The target is a putative pterin-4-alpha-carbinolamine dehydratase from Alphaproteobacteria. The site bound in the models spanned an N-terminal helix, the loop region following it and neighbouring strands.

Target sequence: MYKKLNLEELLTTLSGWQEVDGREAIYKKITFKDFDEAFKAMIKIAEKAQQMNHHPEWFNVYNKLEITLTTHDAGGVTSYDQELASFIDAVCN

Starting antibody Fv: VH: QVQLQQSGAELVKPGASVKISCKASGVSLTTHPVNWVKQRPGKGLEWIGQINIANGDTNYNGKFKGKATLTADKSSSTAYMQLSSLSSEDSAVYFCAREAVNPFGPGIGYWGQGTSVTVSS VL: DIQMTQTTSSLSASLGDRVTISCRASQDIYYDLNWYQQKPDGTVKLLIYYTSYLVSGVPSRFSGSGSGTDYSLTISNLEQEDIATYFCQQETDDHWTFGGGTKLEIK

Predicted starting complex, target first:
Amino acid sequence: MYKKLNLEELLTTLSGWQEVDGREAIYKKITFKDFDEAFKAMIKIAEKAQQMNHHPEWFNVYNKLEITLTTHDAGGVTSYDQELASFIDAVCN
Amino acid sequence: QVQLQQSGAELVKPGASVKISCKASGVSLTTHPVNWVKQRPGKGLEWIGQINIANGDTNYNGKFKGKATLTADKSSSTAYMQLSSLSSEDSAVYFCAREAVNPFGPGIGYWGQGTSVTVSS
Amino acid sequence: DIQMTQTTSSLSASLGDRVTISCRASQDIYYDLNWYQQKPDGTVKLLIYYTSYLVSGVPSRFSGSGSGTDYSLTISNLEQEDIATYFCQQETDDHWTFGGGTKLEIK
């Protein structure tokens, strides 16, 4: 089963992820070349999220994608969020 | 609650350097980037750059490369900006700011009180 | 770099008025436009992000609109506390550029 992680320690191992103020969640804003590249990345992230049965909160305008990860049932950030965040970094770098 | 406290006003001579500090109280800065902004009297806001205190990564406005150097001390949750080779164009109020991170727009949300730098001969 | 222009440097209006502050980008910024308020004491806060999304806690009399290169901030039913300088800002190219600001005064 999953367990809550230490946010500060986790964030030092990720690139560009930040703590959400007032909420135990991690967040990243990603800038793509254009909408086509943002949407291609979203498709890959959606496939991974569905495989994990663990889905992001996200927002897209044109070439910007904002992603928030948390595990609602745990009331915090877990290894599921870490795995999806790592995948997002690999797809979007 | 996040509170950003900047070092005090500086009066310096042309050609000198100055180092401004920005310290959070109540929370660590290591989970959020620290941004620096310049405002000359009667002028608008200029973004200087940002630093990720956790890993030291920086992103600069090209106009300020060579003028500003951003550093951090992770253990004291303090960010620093050094301004070098000062001239009258560098006289301004300098702000540090931490982003207010939320799902819908993590613009600059928490600002320090500002540090006045005056360059005079 | 993308340049942001606020051609009006100051505005005077009466309490209760509706005012519109304009901002123009040197190229298309695809709605990636924020509005900031700087009070006379120097404090700065974000009002609106992505053109039209109101930050939580900001009064609903503030609104934003625009597209392409042309954006605006509208304040309806102007109040005394709205005395401030308003800046637009973009980050489409991973650099942040502010407009020159529009100072709002109440007659």

The structures were predictions, and every statement about binding was computed from their interfaces, not measured. Numbering runs sequentially along each chain. Antibody residues are marked heavy or light, and all others belong to the target.

At the start, heavy CDR-H1 lay against Glu8, Leu11, Gln18 and Glu19, and CDR-H3 reached across Val20, Asp21 and Tyr27. The light chain faced the region around Lys29, Tyr62, Lys64 and Glu66.

Round 1 combined heavy Val101His with light Tyr30Leu and Thr92Leu, and predicted binding was greatly reduced. Heavy Val101 had rested on Gln18, Val20 and Tyr27 while its backbone hydrogen-bonded to Asp21. Light Tyr30 had touched Tyr62, and the light Thr92 backbone had bonded to Lys64. The variant could not be placed reliably, so its contacts were unknown and the starting design was kept.

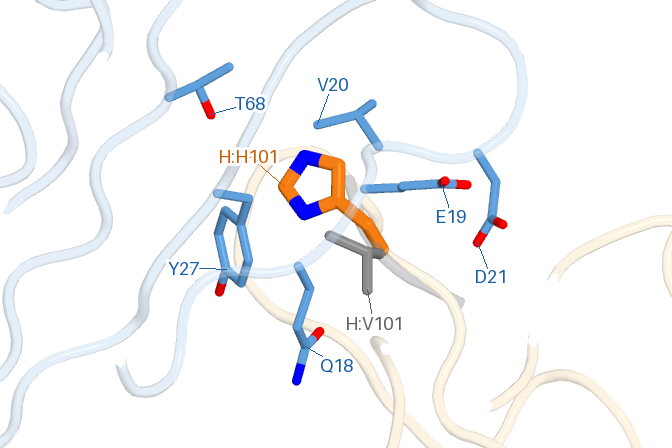
Heavy Val101His near Gln18, Val20, Asp21 and Tyr27, with the old side chain gray, the new one orange and target residues blue. These views use one predicted model apiece and draw its polar contacts as dashes; the description keeps to bonds found in a majority of the models.

Round 2 introduced heavy Pro33Phe with light Asp32Glu and Glu91Ser, giving what was expected to be a much stronger binder. Heavy Phe33 covered Gly16 as well as Gln18 and made a backbone hydrogen bond to Gln18, plausibly using the amide hydrogen that proline lacks. The longer light Glu32 moved its salt bridge from Lys64 to Lys29, although it sat near the like-charged Glu66. Light Ser91 gave up its predecessor's salt bridge to Lys29 but bonded to that lysine through its backbone. All three swaps entered the running best.

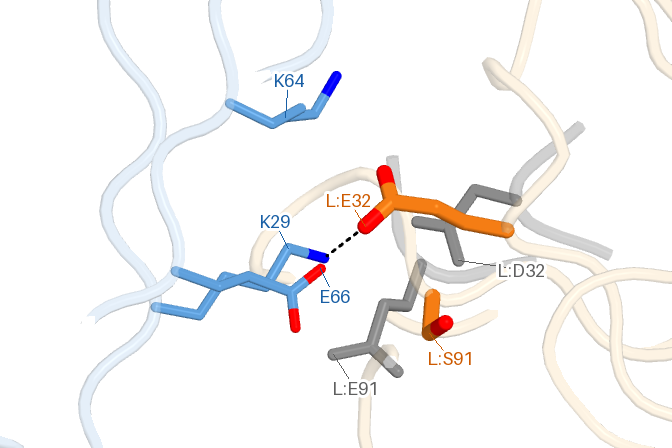
Light Asp32Glu and Glu91Ser beside Lys29, Lys64 and Glu66, with the old binder superposed on the new pose.

With heavy Ala54Asn, heavy Gly105Asn and light Ser91Arg in round 3, predicted binding was reduced. Heavy Asn54 exchanged a nonpolar contact with Leu11 for a hydrogen bond to the Glu8 backbone, and heavy Asn55 lost Thr12 and Leu14. Heavy Asn105 kept the backbone bond to Glu66, but light Arg91 placed a positive charge beside Lys29, probably a repulsive pairing. The swaps were discarded.

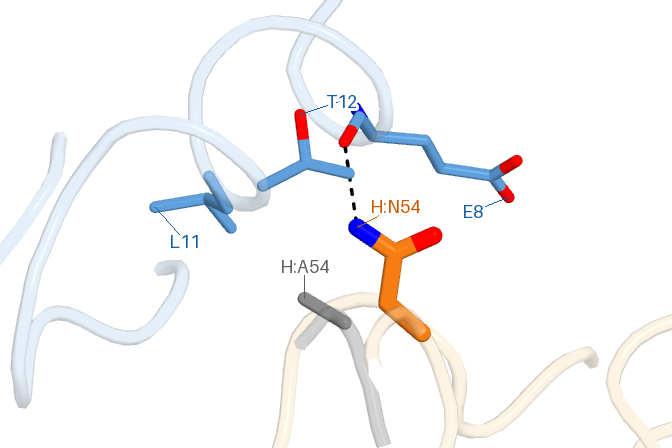
Heavy Ala54Asn beside Glu8, Leu11 and Thr12.

Round 4 tested heavy Ala54Lys, heavy Gly105Asp and light Tyr50Lys. The variant was expected to be a far weaker binder and was dropped. Heavy Lys54 formed a salt bridge with Glu8, and light Lys50 with Glu66, but their predecessors' contacts with Leu11 and Phe59 disappeared. Heavy Asp105 also lost the backbone bond to Glu66. Exposed ion pairs may have been poor compensation for close packing.

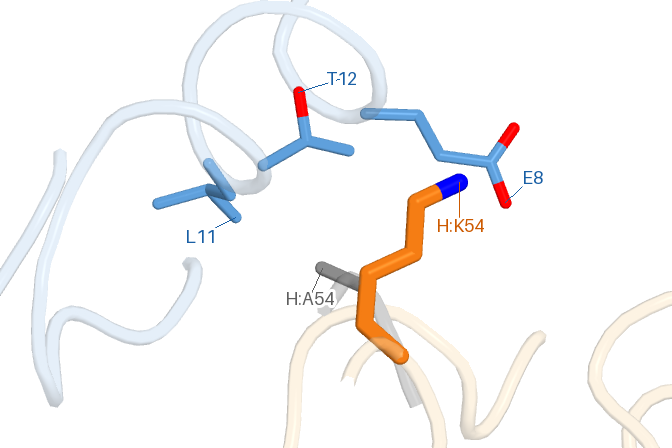
Heavy Ala54Lys with Glu8, Leu11 and Thr12.

Heavy Phe33Trp, heavy Val101Ala and light Tyr30Phe followed in round 5, reducing predicted binding. Heavy Trp33 added a hydrogen bond to the Gly16 backbone, and light Phe30 still lay on Val61 and Tyr62. The smaller heavy Ala101, however, lost Glu19, Val20 and the backbone bonds to Asp21, suggesting that valine's branched side chain helped seat the loop. The running best stood.

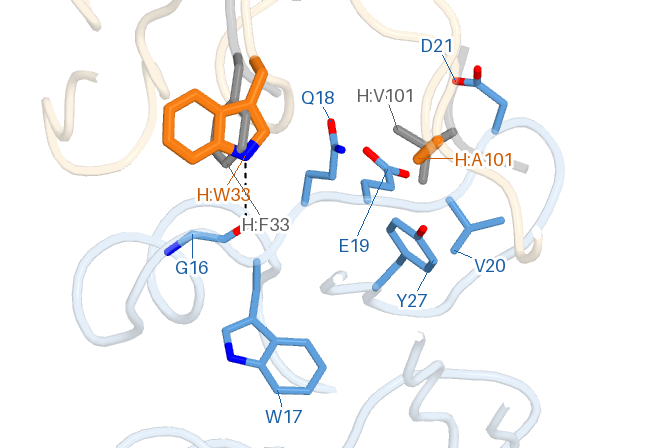
Heavy Val101Ala and Phe33Trp along the stretch from Gly16 to Asp21, with Tyr27.

Round 6 made the light swaps Tyr30Asp, Glu32Thr and Tyr50Met, and predicted binding fell sharply. Light Asp30 only grazed Val61 and Tyr62, light Thr32 could not form the salt bridge to Lys29, and light Met50 no longer held Phe59. Losing both aromatic rings and the charge apparently loosened the light chain's grip, and none of the swaps was retained.

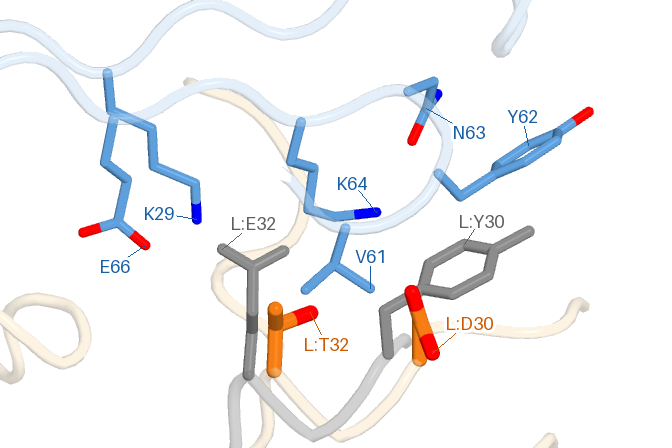
Light Tyr30Asp and Glu32Thr near Lys29, Val61, Tyr62 and Lys64.

A much weaker binder was expected from heavy Phe33Val, Phe104Tyr and Gly105Tyr in round 7. Heavy Val33 kept Gln18 but no longer covered Gly16. Neither new tyrosine made a lasting contact, so the packing on Phe59 and the backbone bond to Glu66 were both lost. Adjacent bulky rings may have fitted this part of CDR-H3 poorly. The running best was unaltered.

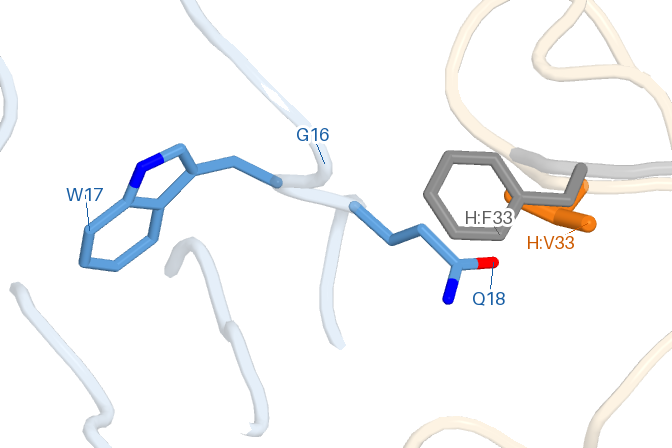
Heavy Phe33Val beside Gly16, Trp17 and Gln18.

Round 8 brought together heavy Ala54Ser, Val101Leu and Phe104Gly with light Tyr30Gly. Predicted binding was greatly reduced, and the set was rejected. Heavy Ser54 still touched Leu11, but heavy Leu101 lost Glu19, Val20 and the backbone-to-backbone bond with Asp21, so hydrophobicity alone did not seem to replace valine's shape. The glycines left Phe59, Val61 and Tyr62 without their former aromatic partners.

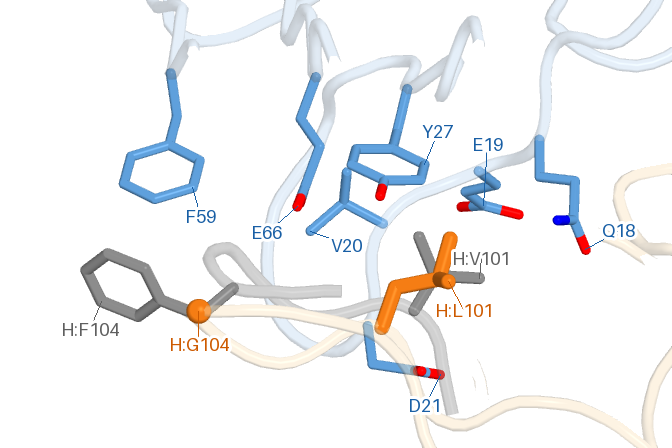
Heavy Val101Leu and Phe104Gly with Val20, Asp21, Tyr27 and Phe59.

In round 9, heavy Arg98Tyr and Tyr110Leu accompanied light Tyr30Leu and Glu32Gln, and the design was expected to be a far weaker binder. The swaps removed the charges that had paired heavy Arg98 with Asp21 and light Glu32 with Lys29, along with the ring on Val61 and Tyr62. Heavy Tyr110 had only brushed Asp21. No dependable pose emerged to show which loss mattered, and nothing was carried forward.

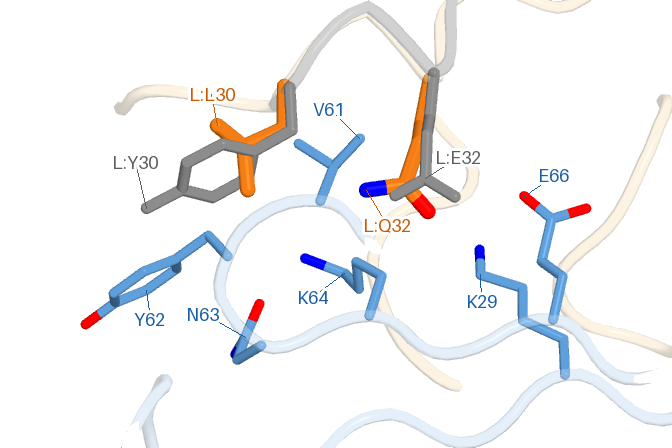
Light Tyr30Leu and Glu32Gln near Lys29, Val61, Tyr62 and Lys64, with the variant superposed on the earlier design's pose.

Heavy Thr30Ser, Arg98Leu and Gly105Met, in round 10, greatly reduced predicted binding and were set aside. The original residues had respectively packed against Glu8, paired with Asp21 and bonded through the backbone to Glu66. Placement was again uncertain. Leucine cannot form a salt bridge, making the loss of heavy Arg98 a plausible cause, though not an isolated one.

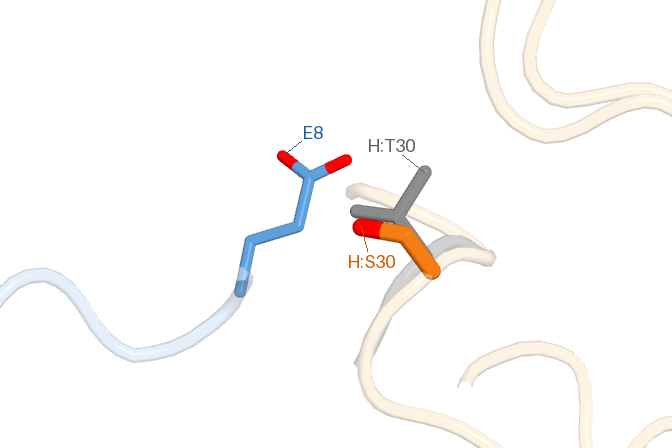
Heavy Thr30Ser next to Glu8.

Round 11 tried heavy Gly105Lys and Pro106Lys with light Ser91Glu, leaving predicted binding essentially unchanged. Heavy Lys105 lost the backbone bond to Glu66, while heavy Lys106 left Tyr27 and formed a salt bridge with that same glutamate, perhaps offsetting the loss. Light Glu91 kept the backbone bond to Lys29 without regaining its original salt bridge. The running best was retained.

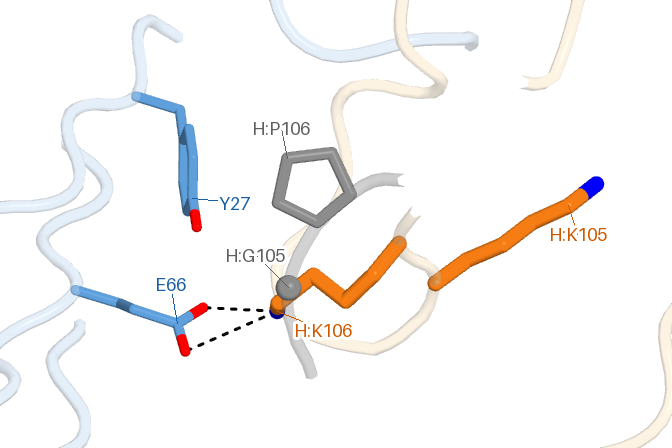
Heavy Gly105Lys and Pro106Lys near Tyr27 and Glu66, with the old binder superposed on the new pose.

For round 12, heavy Glu99Asn and Phe104Arg were joined by light Thr92Asp, and predicted binding was improved. Light Asp92 turned a hydrogen bond with Lys64 into a salt bridge. Heavy Asn99 preserved the bond to Gln18 without a negative charge near an acidic loop, and heavy Arg104 still lay on Phe59, as arginine's long, flat-ended side chain can. Heavy His32 also gained a bond to Asp21. Better charge matching was a reasonable explanation, and this became the running best.

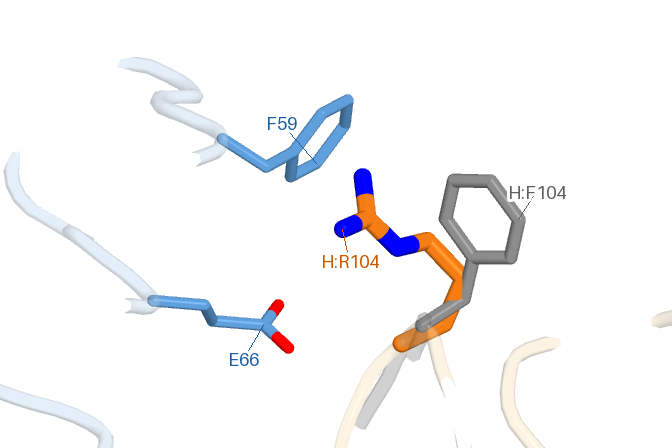
Heavy Phe104Arg beside Phe59 and Glu66.

Predicted binding was about the same after round 13, which comprised heavy Thr30Ile, Asn52Leu and Pro106Ala with light Asp94Leu. Heavy Ile30 touched Glu8 as threonine had, heavy position 52 remained marginal, and light position 94 had no stable contact before or after. Heavy Ala106 weakened the packing on Tyr27, while heavy Asn55 and light Asp92 gained hydrogen bonds. The swapped positions appeared tolerant, but the set was not adopted.

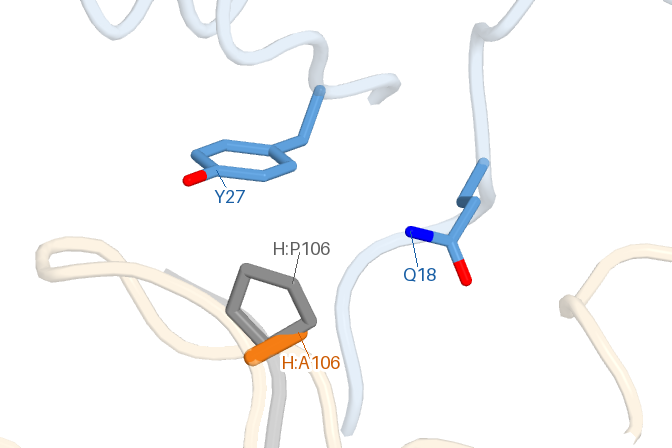
Heavy Pro106Ala near Gln18 and Tyr27.

Round 14 combined heavy Thr30Ile, Asp57Glu, Ala100Leu and Asn102Thr, and the result was expected to be a stronger binder. Heavy Glu57 touched and hydrogen-bonded to Ser15, which the shorter aspartate had not engaged, and heavy Leu100 packed against Asp21, which alanine had only skimmed. Heavy Ile30 stayed on Glu8, heavy Ser28 gained a bond to it, and heavy Thr102 remained peripheral. The added reach probably helped, and all four swaps passed into the running best.

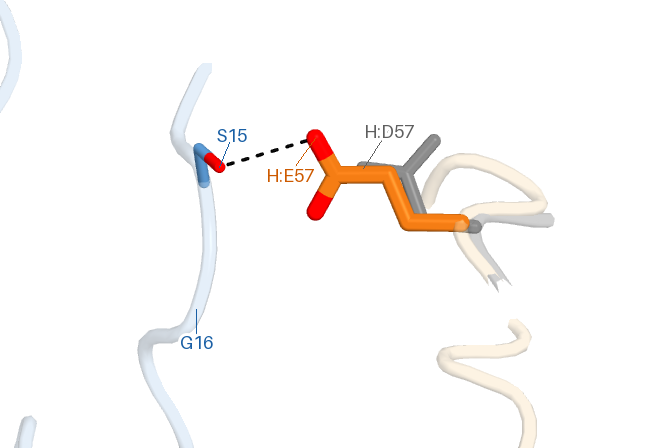
Heavy Asp57Glu beside Ser15 and Gly16.

Heavy Arg98Ile, Asn99Ser, Thr102Gly and Arg104Val made up round 15, in which predicted binding was greatly reduced. Heavy Ile98 lost the salt bridge to Asp21, heavy Ser99 the bond to Gln18, and heavy Val104 the contact with Phe59, while heavy Gly102 stayed marginal. Heavy His32 also lost its bonds to Glu19 and Asp21, suggesting that shortening these side chains disturbed CDR-H1 too. The variant was dropped.

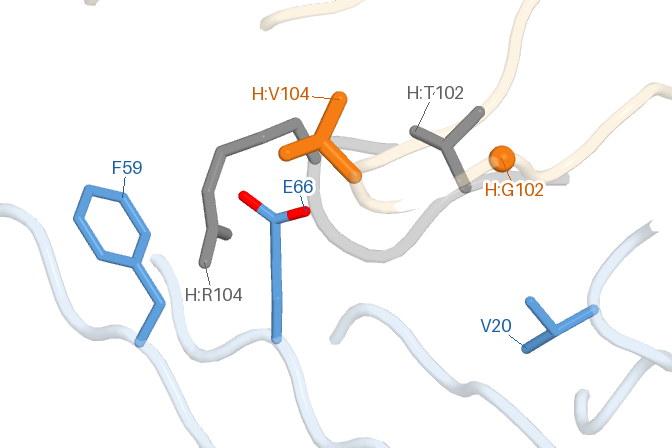
Heavy Arg104Val and Thr102Gly with Val20, Phe59 and Glu66.

Round 16 applied heavy Phe33Trp, heavy Gly105Glu and light Asp92Phe, yielding what was expected to be a much weaker binder. Heavy Trp33 again bonded to the Gly16 backbone. Heavy Glu105 paired with Lys29 but sat close to Glu66 and lost the backbone bond to Tyr27. Light Phe92 packed on Lys64 in place of the salt bridge. Acidic repulsion and the lost ion pair may have outweighed the gains, and the running best stayed.

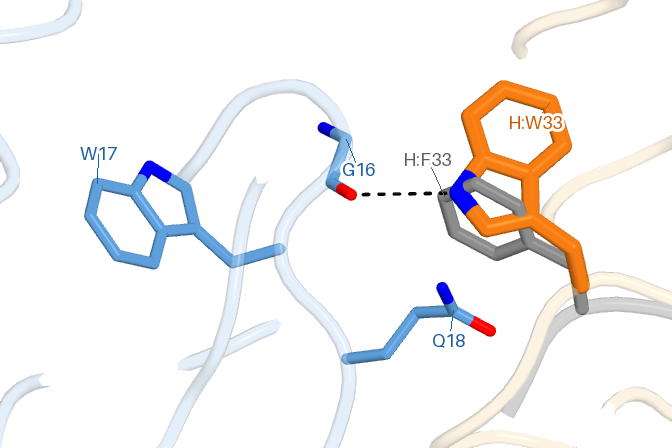
Heavy Phe33Trp against Gly16, Trp17 and Gln18.

In round 17, heavy Phe33Arg, Thr102Phe and Arg104Ala greatly reduced predicted binding and were not kept. Heavy Arg33 retained its backbone bond and packing with Gln18 but left Gly16 uncovered. Heavy Ala104 no longer reached Phe59, and heavy Phe102 only grazed Tyr27, so its ring apparently did little to replace the lost packing.

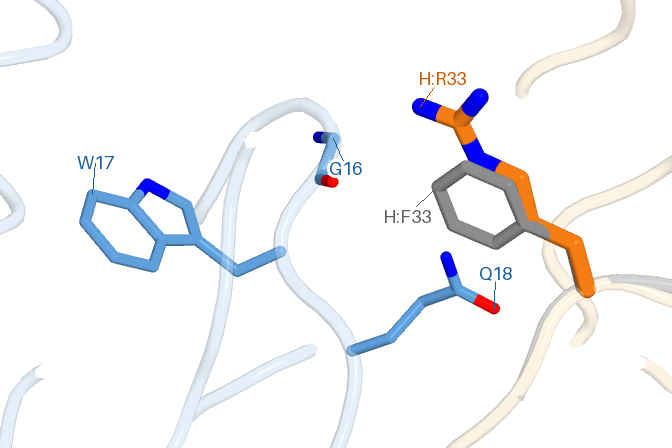
Heavy Phe33Arg near Gly16, Trp17 and Gln18.

The best design overall was that of round 14, which accumulated the swaps of rounds 2, 12 and 14. Its interface was modelled with confidence, and it was expected to be a much stronger binder than the starting antibody.

Final design: VH: QVQLQQSGAELVKPGASVKISCKASGVSLITHFVNWVKQRPGKGLEWIGQINIANGETNYNGKFKGKATLTADKSSSTAYMQLSSLSSEDSAVYFCARNLVTPRGPGIGYWGQGTSVTVSS VL: DIQMTQTTSSLSASLGDRVTISCRASQDIYYELNWYQQKPDGTVKLLIYYTSYLVSGVPSRFSGSGSGTDYSLTISNLEQEDIATYFCQQSDDDHWTFGGGTKLEIK

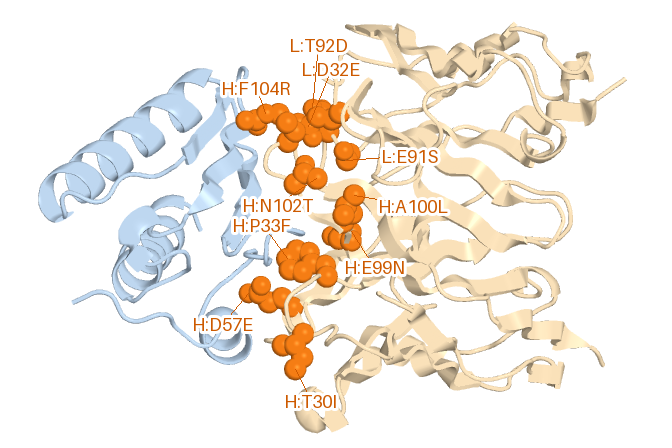
The final complex, with the target pale blue, the binder pale orange and side chains that differ from the start shown as orange spheres.

Because swaps always came in groups, preferences at single positions were inferences. The predictions favored a heavy chain fitted closely to the loop from Ser15 to Asp21, with phenylalanine at heavy 33 over Gly16 and Gln18, valine at heavy 101 against Val20 and Tyr27, and arginine at heavy 98 paired with Asp21. Heavy Thr31 and His32 supplied hydrogen bonds along the same loop. Glutamate at heavy 57, asparagine at heavy 99 and leucine at heavy 100 supported this core, with a small alanine at heavy 54 against Leu11.

Across the strands, the predictions favored arginine or phenylalanine at heavy 104 to reach Phe59, and glycine at heavy 105, although lysine was tolerated there alongside heavy Lys106 and light Glu91. On the light chain, they favored tyrosine at 30 over Val61 and Tyr62, the original tyrosine at 50, and acidic residues at 32 and 92 for Lys29 and Lys64. They disfavored removing heavy Arg98, resizing heavy Val101, shortening heavy 104, placing a positive charge at light 91 or an acid at heavy 105, and generally trading established packing for new polar contacts.